# Reshaping an antibody against an SRPBCC family protein

The target was an SRPBCC family protein from Pseudomonadota: MTEVIASGIIDADPETVWAGLRDFSGPARWVRNIATSEIEGNQAGDQVSAIRRLVFDNGNELRERLIALSDHDRYFRYAVLPTEKLPISDYNGKVQVIPVVEGNRSLVHWCGNFSVSEAEQDEVCAWVRGIYQRDIEDMQAYFARS

The starting binder was an antibody Fv: VH: EVQLVESGGGLIQPGGSLRLSCVVSGFTISKYGMSWIRQAPGKGLEWVSVIYVADKIYYADSVKGRFTISRDSSQNTLYLQMNSLRAEDTAVYYCARLDNSDAAWGQGTLVTVSS VL: DIQMTQSPSPLSASVGDRVTITCQASQDIHGYLNWYQQKPGKAPKLLIHDTFMKLAGVPSRFSGSGSGTDFTFTISSLQPEDIATYYCQQVYDPPWTFGGGTKVEIK

In silico complex, binder last:
Amino acid sequence: MTEVIASGIIDADPETVWAGLRDFSGPARWVRNIATSEIEGNQAGDQVSAIRRLVFDNGNELRERLIALSDHDRYFRYAVLPTEKLPISDYNGKVQVIPVVEGNRSLVHWCGNFSVSEAEQDEVCAWVRGIYQRDIEDMQAYFARS
Amino acid sequence: EVQLVESGGGLIQPGGSLRLSCVVSGFTISKYGMSWIRQAPGKGLEWVSVIYVADKIYYADSVKGRFTISRDSSQNTLYLQMNSLRAEDTAVYYCARLDNSDAAWGQGTLVTVSS
Amino acid sequence: DIQMTQSPSPLSASVGDRVTITCQASQDIHGYLNWYQQKPGKAPKLLIHDTFMKLAGVPSRFSGSGSGTDFTFTISSLQPEDIATYYCQQVYDPPWTFGGGTKVEIK
């Protein structure tokens, strides 16, 4: 089981950032390469067990299940549903918003756990970290005070 | 089978206009990102423009304001309207589908801008 | 604009040689890099996306690696049909810039 972590500071208060991130249908609002993000089956975007369907700008798709959500601790956990299109399996992620008291800002902490072949591990970990970092940069741009 | 066929290239004088077409088959054009790439004779590849699934559009700086990408889903066709053509726009123009599993390019159509 | 510097260009090698092409980005592109092959008189063909992910049907002798700003495309044992020009492309931020290309020849 392999773990990847990325983090970044967002120039916005934790309540504002969490209000956006707790909506599991939300990624199309800030992730630059997601065309649509919708919850399947008319479930709410904060409902545990909801599945989001992501359609990327090029037309590729991914499905993810919300596993856990805590408003008190400002985190959610999710899983990628099985797919042959990724070089990883058994993916479970956690996104958490942590207060930075100085400046009333937010730290986003993103952790993923998954299985990958030993031969591809270094490249795959760098790839996952790159996704996290790009998405954190998109969160920084989106949530920063206008 | 996936096919992309470009047309509309030709010889044009500087300042003129051309519209390129890319007729696709084997897929629905609105479900994929589509791009134009060009290659001047004897030179490398240069990205020109992209239209994504939700109609998000980007242009290279060298063509912004002069070229317009569009598509017609009813005719399964991608377009590139090229206005105010310059000699440096002389190139083979390729259309391409952007998905990572079955990426496909057309054979290209030549645009020559010369007096 | 993110600039992509590709080397060597050109490259001559013998059948069976290991061929290495490098591509350097002017900033971190987080692995958002494609590799293309263009044979003379033909349209380019995508071989590898996201640094290392090969498309279906791409021979096992082709591979990609790298991270940050430094990327490598490798042909483990050069074959006569691999004569082509190879391009990298970043797809991190528009414009989606290409490297200058590496023409691979058999000596």

Binder residues carry H: or L: for the heavy or light chain, while target residues have no prefix. Numbering runs sequentially along each chain rather than following an antibody scheme. All structures and binding effects here were computed, not measured, and may be mistaken.

The site had two parts. The heavy chain met the loop containing Asp57 and Asn58, making backbone hydrogen bonds through H:Gly33 and H:Val53. The light chain lay along a helix, with CDR-L2 gathered around Trp127, and CDR-L1 and CDR-L3 near Arg134 and Glu137.

## 1. H:Y32M and L:Y32R

The first mutant paired H:Y32M with L:Y32R and ranked about level with the start, so neither substitution was kept. In CDR-H1, the tyrosine had only grazed Asn58, and methionine likewise grazed Asn58 and Gly59. In CDR-L1, a ring resting on Arg134 gave way to a positive charge beside it, and L:Asp50 lost its hydrogen bond to Trp127. You might have expected a penalty, and the contacts did not explain its absence.

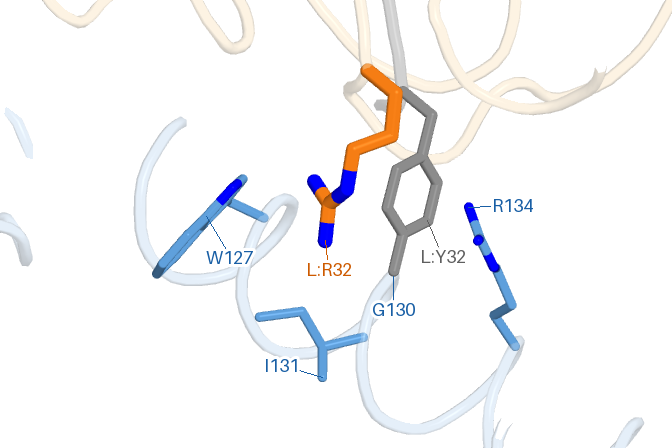
L:Y32R near Trp127 and Arg134, with the old side chain gray, the new one orange and target residues blue. Throughout, dashed lines are the polar contacts of just the one model drawn; the text goes by what most predictions agree on, which may be fewer bonds.

## 2. H:Y52F

With H:Y52F alone, predicted binding was stronger, and this became the best design so far. Both rings lay against Asp57 from CDR-H2, so the difference came down to one hydroxyl. Perhaps that group paid a price for leaving water without gaining a partner.

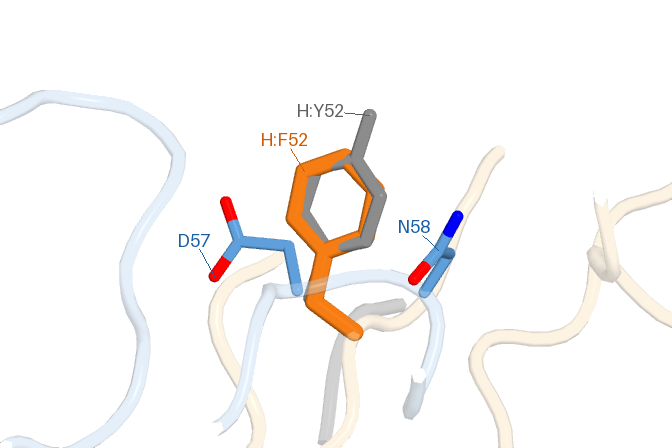
H:Y52F beside Asp57 and Asn58.

## 3. H:G33N and H:L98Y

Combining H:G33N and H:L98Y gave a mutant far inferior by the score, and it was dropped. Both original residues had engaged Asn58, the CDR-H1 glycine through its backbone and the CDR-H3 leucine through packing. The mutant could not be placed reliably on the target. Larger side chains may have crowded the loop, though neither could be blamed individually.

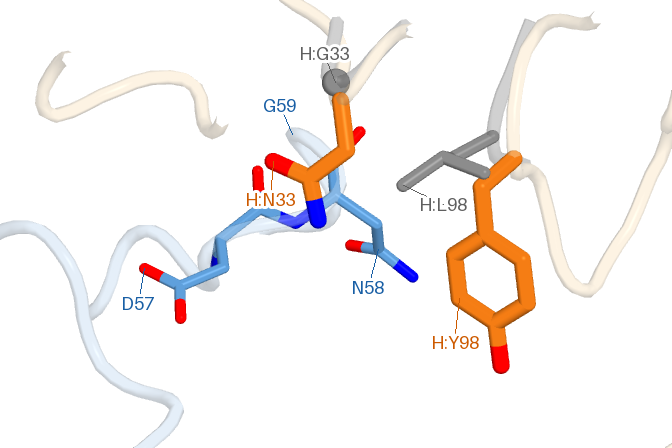
H:G33N and H:L98Y laid onto the earlier design's pose, with Asp57, Asn58 and Gly59.

## 4. L:T51A and L:Y92K

Next came L:T51A with L:Y92K, which ranked higher, and both were carried forward. Position L:51 made no consistent contact before or after. In CDR-L3, lysine gave up the tyrosine's packing against Arg134, kept the backbone hydrogen bond to it, and formed a salt bridge with Glu137. Meanwhile, L:His30 settled against Arg134. The new charge pair plausibly outweighed the lysine's closeness to positive Arg32, although the substitutions were never separated.

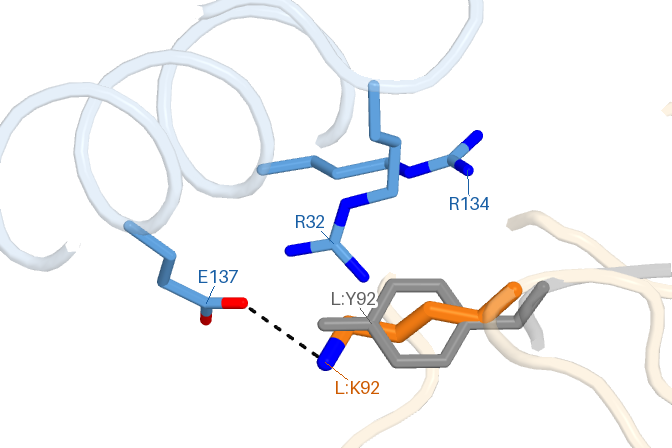
L:Y92K with Arg32, Arg134 and Glu137.

## 5. H:D99N and L:D93E

Predicted affinity was essentially unchanged by H:D99N and L:D93E, and neither was adopted. In CDR-H3, aspartate had brushed Asn60, and asparagine brushed both Asn58 and Asn60. In CDR-L3, lengthening the acid reduced a salt bridge with Arg32 to a glancing contact, suggesting that this bridge contributed little.

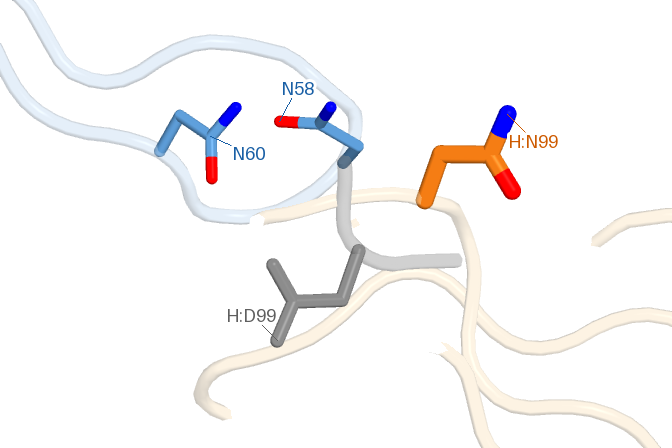
H:D99N near Asn58 and Asn60.

## 6. L:F52N and L:V91Q

The mutant carrying L:F52N and L:V91Q was expected to be a much weaker binder and was set aside. The CDR-L2 phenylalanine had covered Glu123, Val124 and Trp127, whereas asparagine reached only Glu123, hydrogen bonding to its backbone. Position L:91 lost its faint contact with Arg134, and L:His30 lost its Gly130 packing and Gln133 hydrogen bond. One new polar bond was probably poor compensation for a broad aromatic surface.

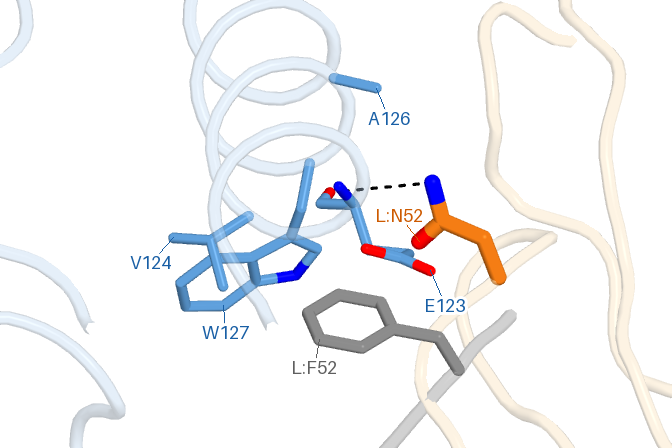
L:F52N with Glu123, Val124 and Trp127.

## 7. H:A54F and L:D50Y

Together, H:A54F and L:D50Y ranked far lower, leaving the best design so far unchanged. In CDR-H2, phenylalanine lay against Ala35 and Thr36, where alanine had just reached Ala35. In CDR-L2, tyrosine stayed against Trp127 but lacked the aspartate's hydrogen bond. L:Tyr32 even gained a hydrogen bond to Arg134. These contacts did not account for so large a drop.

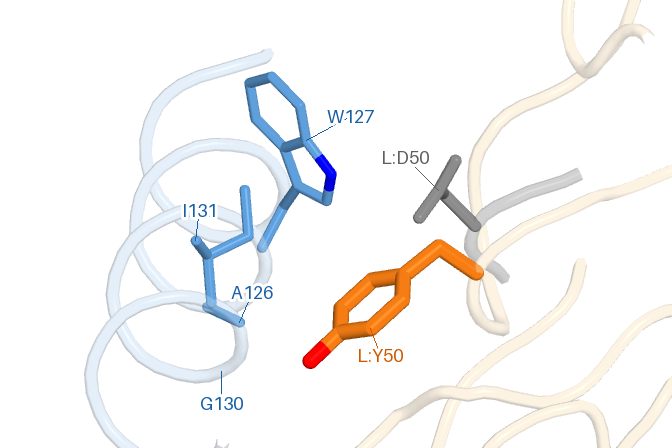
L:D50Y with Ala126, Trp127, Gly130 and Ile131.

## 8. H:G33R and L:F52K

H:G33R and L:F52K made predicted binding far weaker, and both were discarded. The glycine had bonded to the backbone of Asn58, and the phenylalanine had covered the patch around Trp127. With long, positive side chains in their places, no dependable binding arrangement emerged. Crowding at the loop, lost hydrophobic packing at the helix, or both could have been responsible.

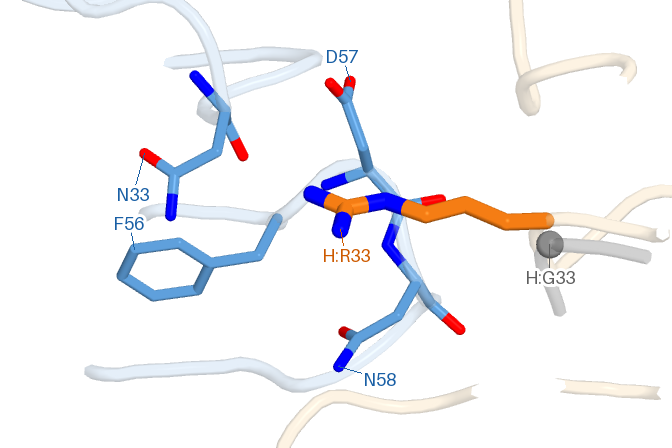
H:G33R laid onto the earlier design's pose, with Phe56, Asp57 and Asn58.

## 9. L:D50W and L:M53F

By the score, the pair L:D50W and L:M53F was greatly inferior, and it was not kept. Tryptophan spread across Ala126, Trp127 and Gly130 without the aspartate's hydrogen bond. Phenylalanine added Val124 to the methionine's contacts with Pro87 and Trp127. But the binder also shifted on the target, hinting that CDR-L2 could not fit this much bulk in its original position.

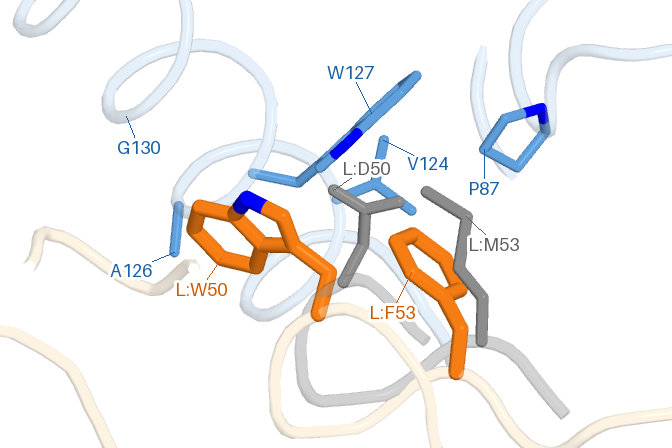
L:D50W and L:M53F with Pro87, Val124, Trp127 and Gly130.

## 10. L:D50K and L:F52Y

Predicted affinity was much lower with L:D50K and L:F52Y, so neither went forward. Both original residues had leaned on Trp127, but the mutant's placement was too uncertain to read new contacts. Tyrosine, tryptophan and lysine at L:50 had now each accompanied a large loss. That suggested a need for something small or acidic there, although each came with a second substitution.

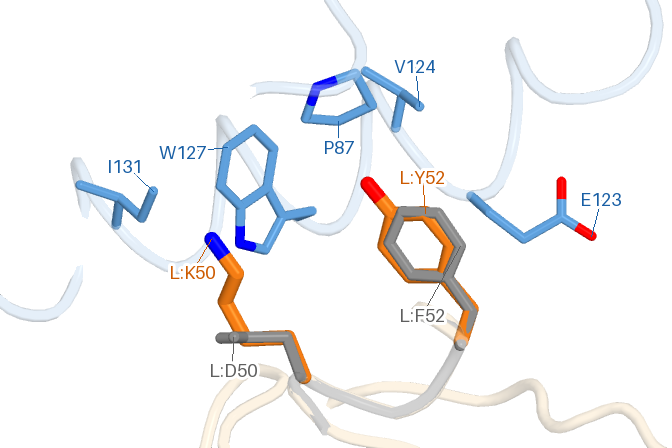
L:D50K and L:F52Y laid onto the earlier design's pose, with Glu123, Val124 and Trp127.

## 11. H:L98P and L:Y32V

The mutant with H:L98P and L:Y32V ranked lower and was dropped. Leucine had fitted against Asn58 and tyrosine against Arg134, but their replacements hardly reached those partners. L:His30 also let go of Gln133, and L:Lys92 lost its backbone bond to Arg134. Since arginine had been tolerated at L:32, reach may have mattered more there than aromaticity, though the proline could also have caused the loss.

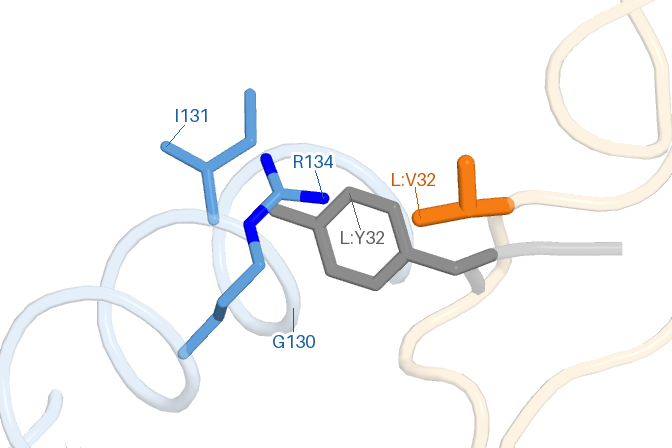
L:Y32V with Gly130, Ile131 and Arg134.

## 12. L:H30Y and L:M53F

L:H30Y with L:M53F was superior by the score and became the best design so far. In CDR-L1, tyrosine retained the histidine's packing along Gly130, Gln133 and Arg134 and its hydrogen bond to Glu137, trading a Gln133 bond for packing against Glu137. L:Phe53 again added Val124, which pointed to the tryptophan as the likelier problem in mutant 9.

Backbone hydrogen bonds appeared from L:Val91 to Arg134 and from L:Lys92 to Arg32, and the like charges of that second pair no longer sat close. The bonds from H:Gly33 to Asn58 and from L:Asp50 to Trp127 disappeared, so neither seemed essential.

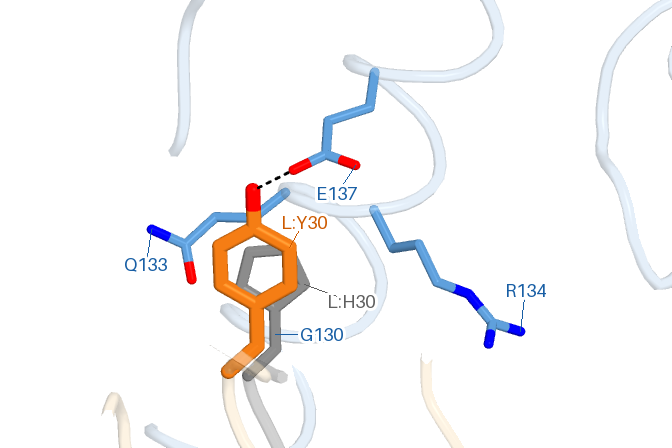
L:H30Y with Gly130, Gln133, Arg134 and Glu137.

## 13. H:D99N and L:Y30H

When H:D99N was combined with the reversion L:Y30H, predicted binding was weaker, and neither was retained. Asparagine skimmed Asn58 and Asn60, where aspartate had made no lasting contact. Histidine regained the Gln133 bond but lost Gly130, and both new CDR-L3 backbone bonds vanished, although the H:Gly33 bond returned. Because H:D99N had earlier been part of a neutral mutant, losing the tyrosine was the more likely cause.

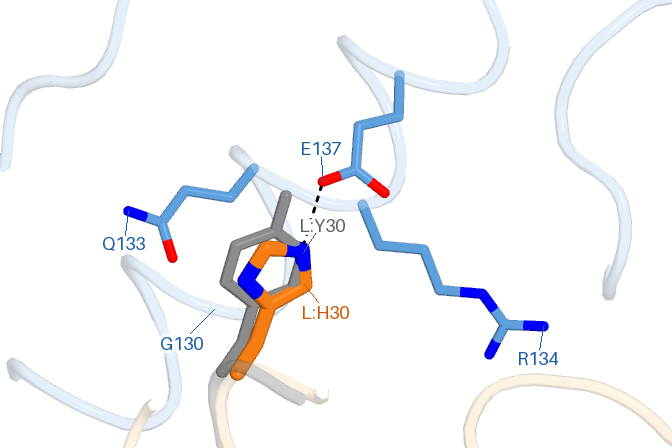
L:Y30H with Gly130, Gln133, Arg134 and Glu137.

## 14. H:V53L and H:S101G

H:V53L and H:S101G yielded a mutant expected to be a stronger binder, and both were kept. In CDR-H2, valine had rested against Asp57. Leucine held that contact, made a backbone hydrogen bond to Asp57 and extended to Ala35, while H:Tyr32 closed against Gly59. Position H:101 had no persistent contact either way. The leucine's reach offered the simpler explanation, but glycine might have helped by altering CDR-H3 flexibility.

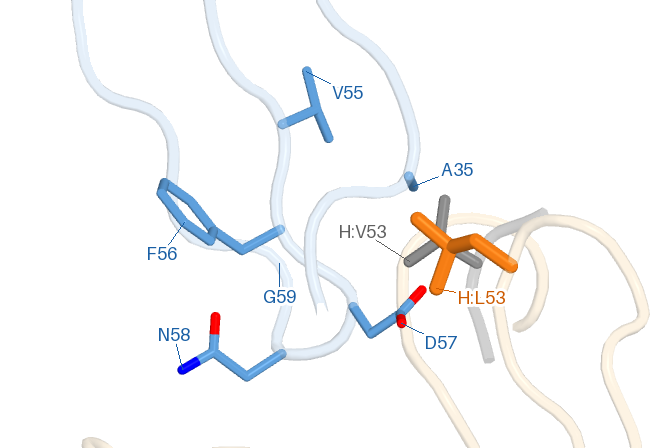
H:V53L with Ala35, Asp57 and Gly59.

## What this target wants from a binder

Mutant 14 was the best design overall: VH: EVQLVESGGGLIQPGGSLRLSCVVSGFTISKYGMSWIRQAPGKGLEWVSVIFLADKIYYADSVKGRFTISRDSSQNTLYLQMNSLRAEDTAVYYCARLDNGDAAWGQGTLVTVSS VL: DIQMTQSPSPLSASVGDRVTITCQASQDIYGYLNWYQQKPGKAPKLLIHDAFFKLAGVPSRFSGSGSGTDFTFTISSLQPEDIATYYCQQVKDPPWTFGGGTKVEIK

It carried H:Y52F, H:V53L, H:S101G, L:H30Y, L:T51A, L:M53F and L:Y92K. It ranked far higher than the start, and its interface was predicted with confidence.

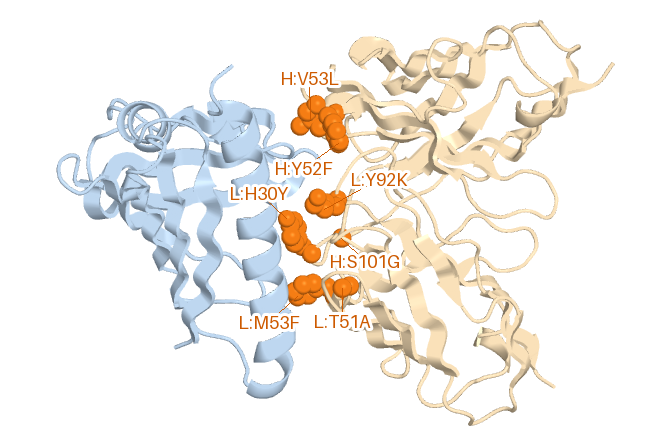
The final complex, with the target pale blue, the binder pale orange and side chains that differ from the start as orange spheres.

So what should you take away? Along the helix, the predictions favored aromatic coverage: L:Phe52 and L:Phe53 over Val124 and Trp127, L:Tyr30 stretching from Gly130 to Glu137, and a long side chain such as L:Tyr32 beside Arg134. They also favored a positive partner for Glu137 at L:92. At the Asp57 loop, they preferred hydrophobic H:Phe52 and H:Leu53, with backbone hydrogen bonds to Asp57 from H:Leu53 and H:Gly33.

The cautions were less certain, because they came from paired substitutions. The predictions went against mutants with larger residues at H:33 or L:50, more polar replacements for L:Phe52, or tyrosine or proline in place of H:Leu98. On balance, they favored modest extensions of existing contacts while H:33 and L:50 stayed small.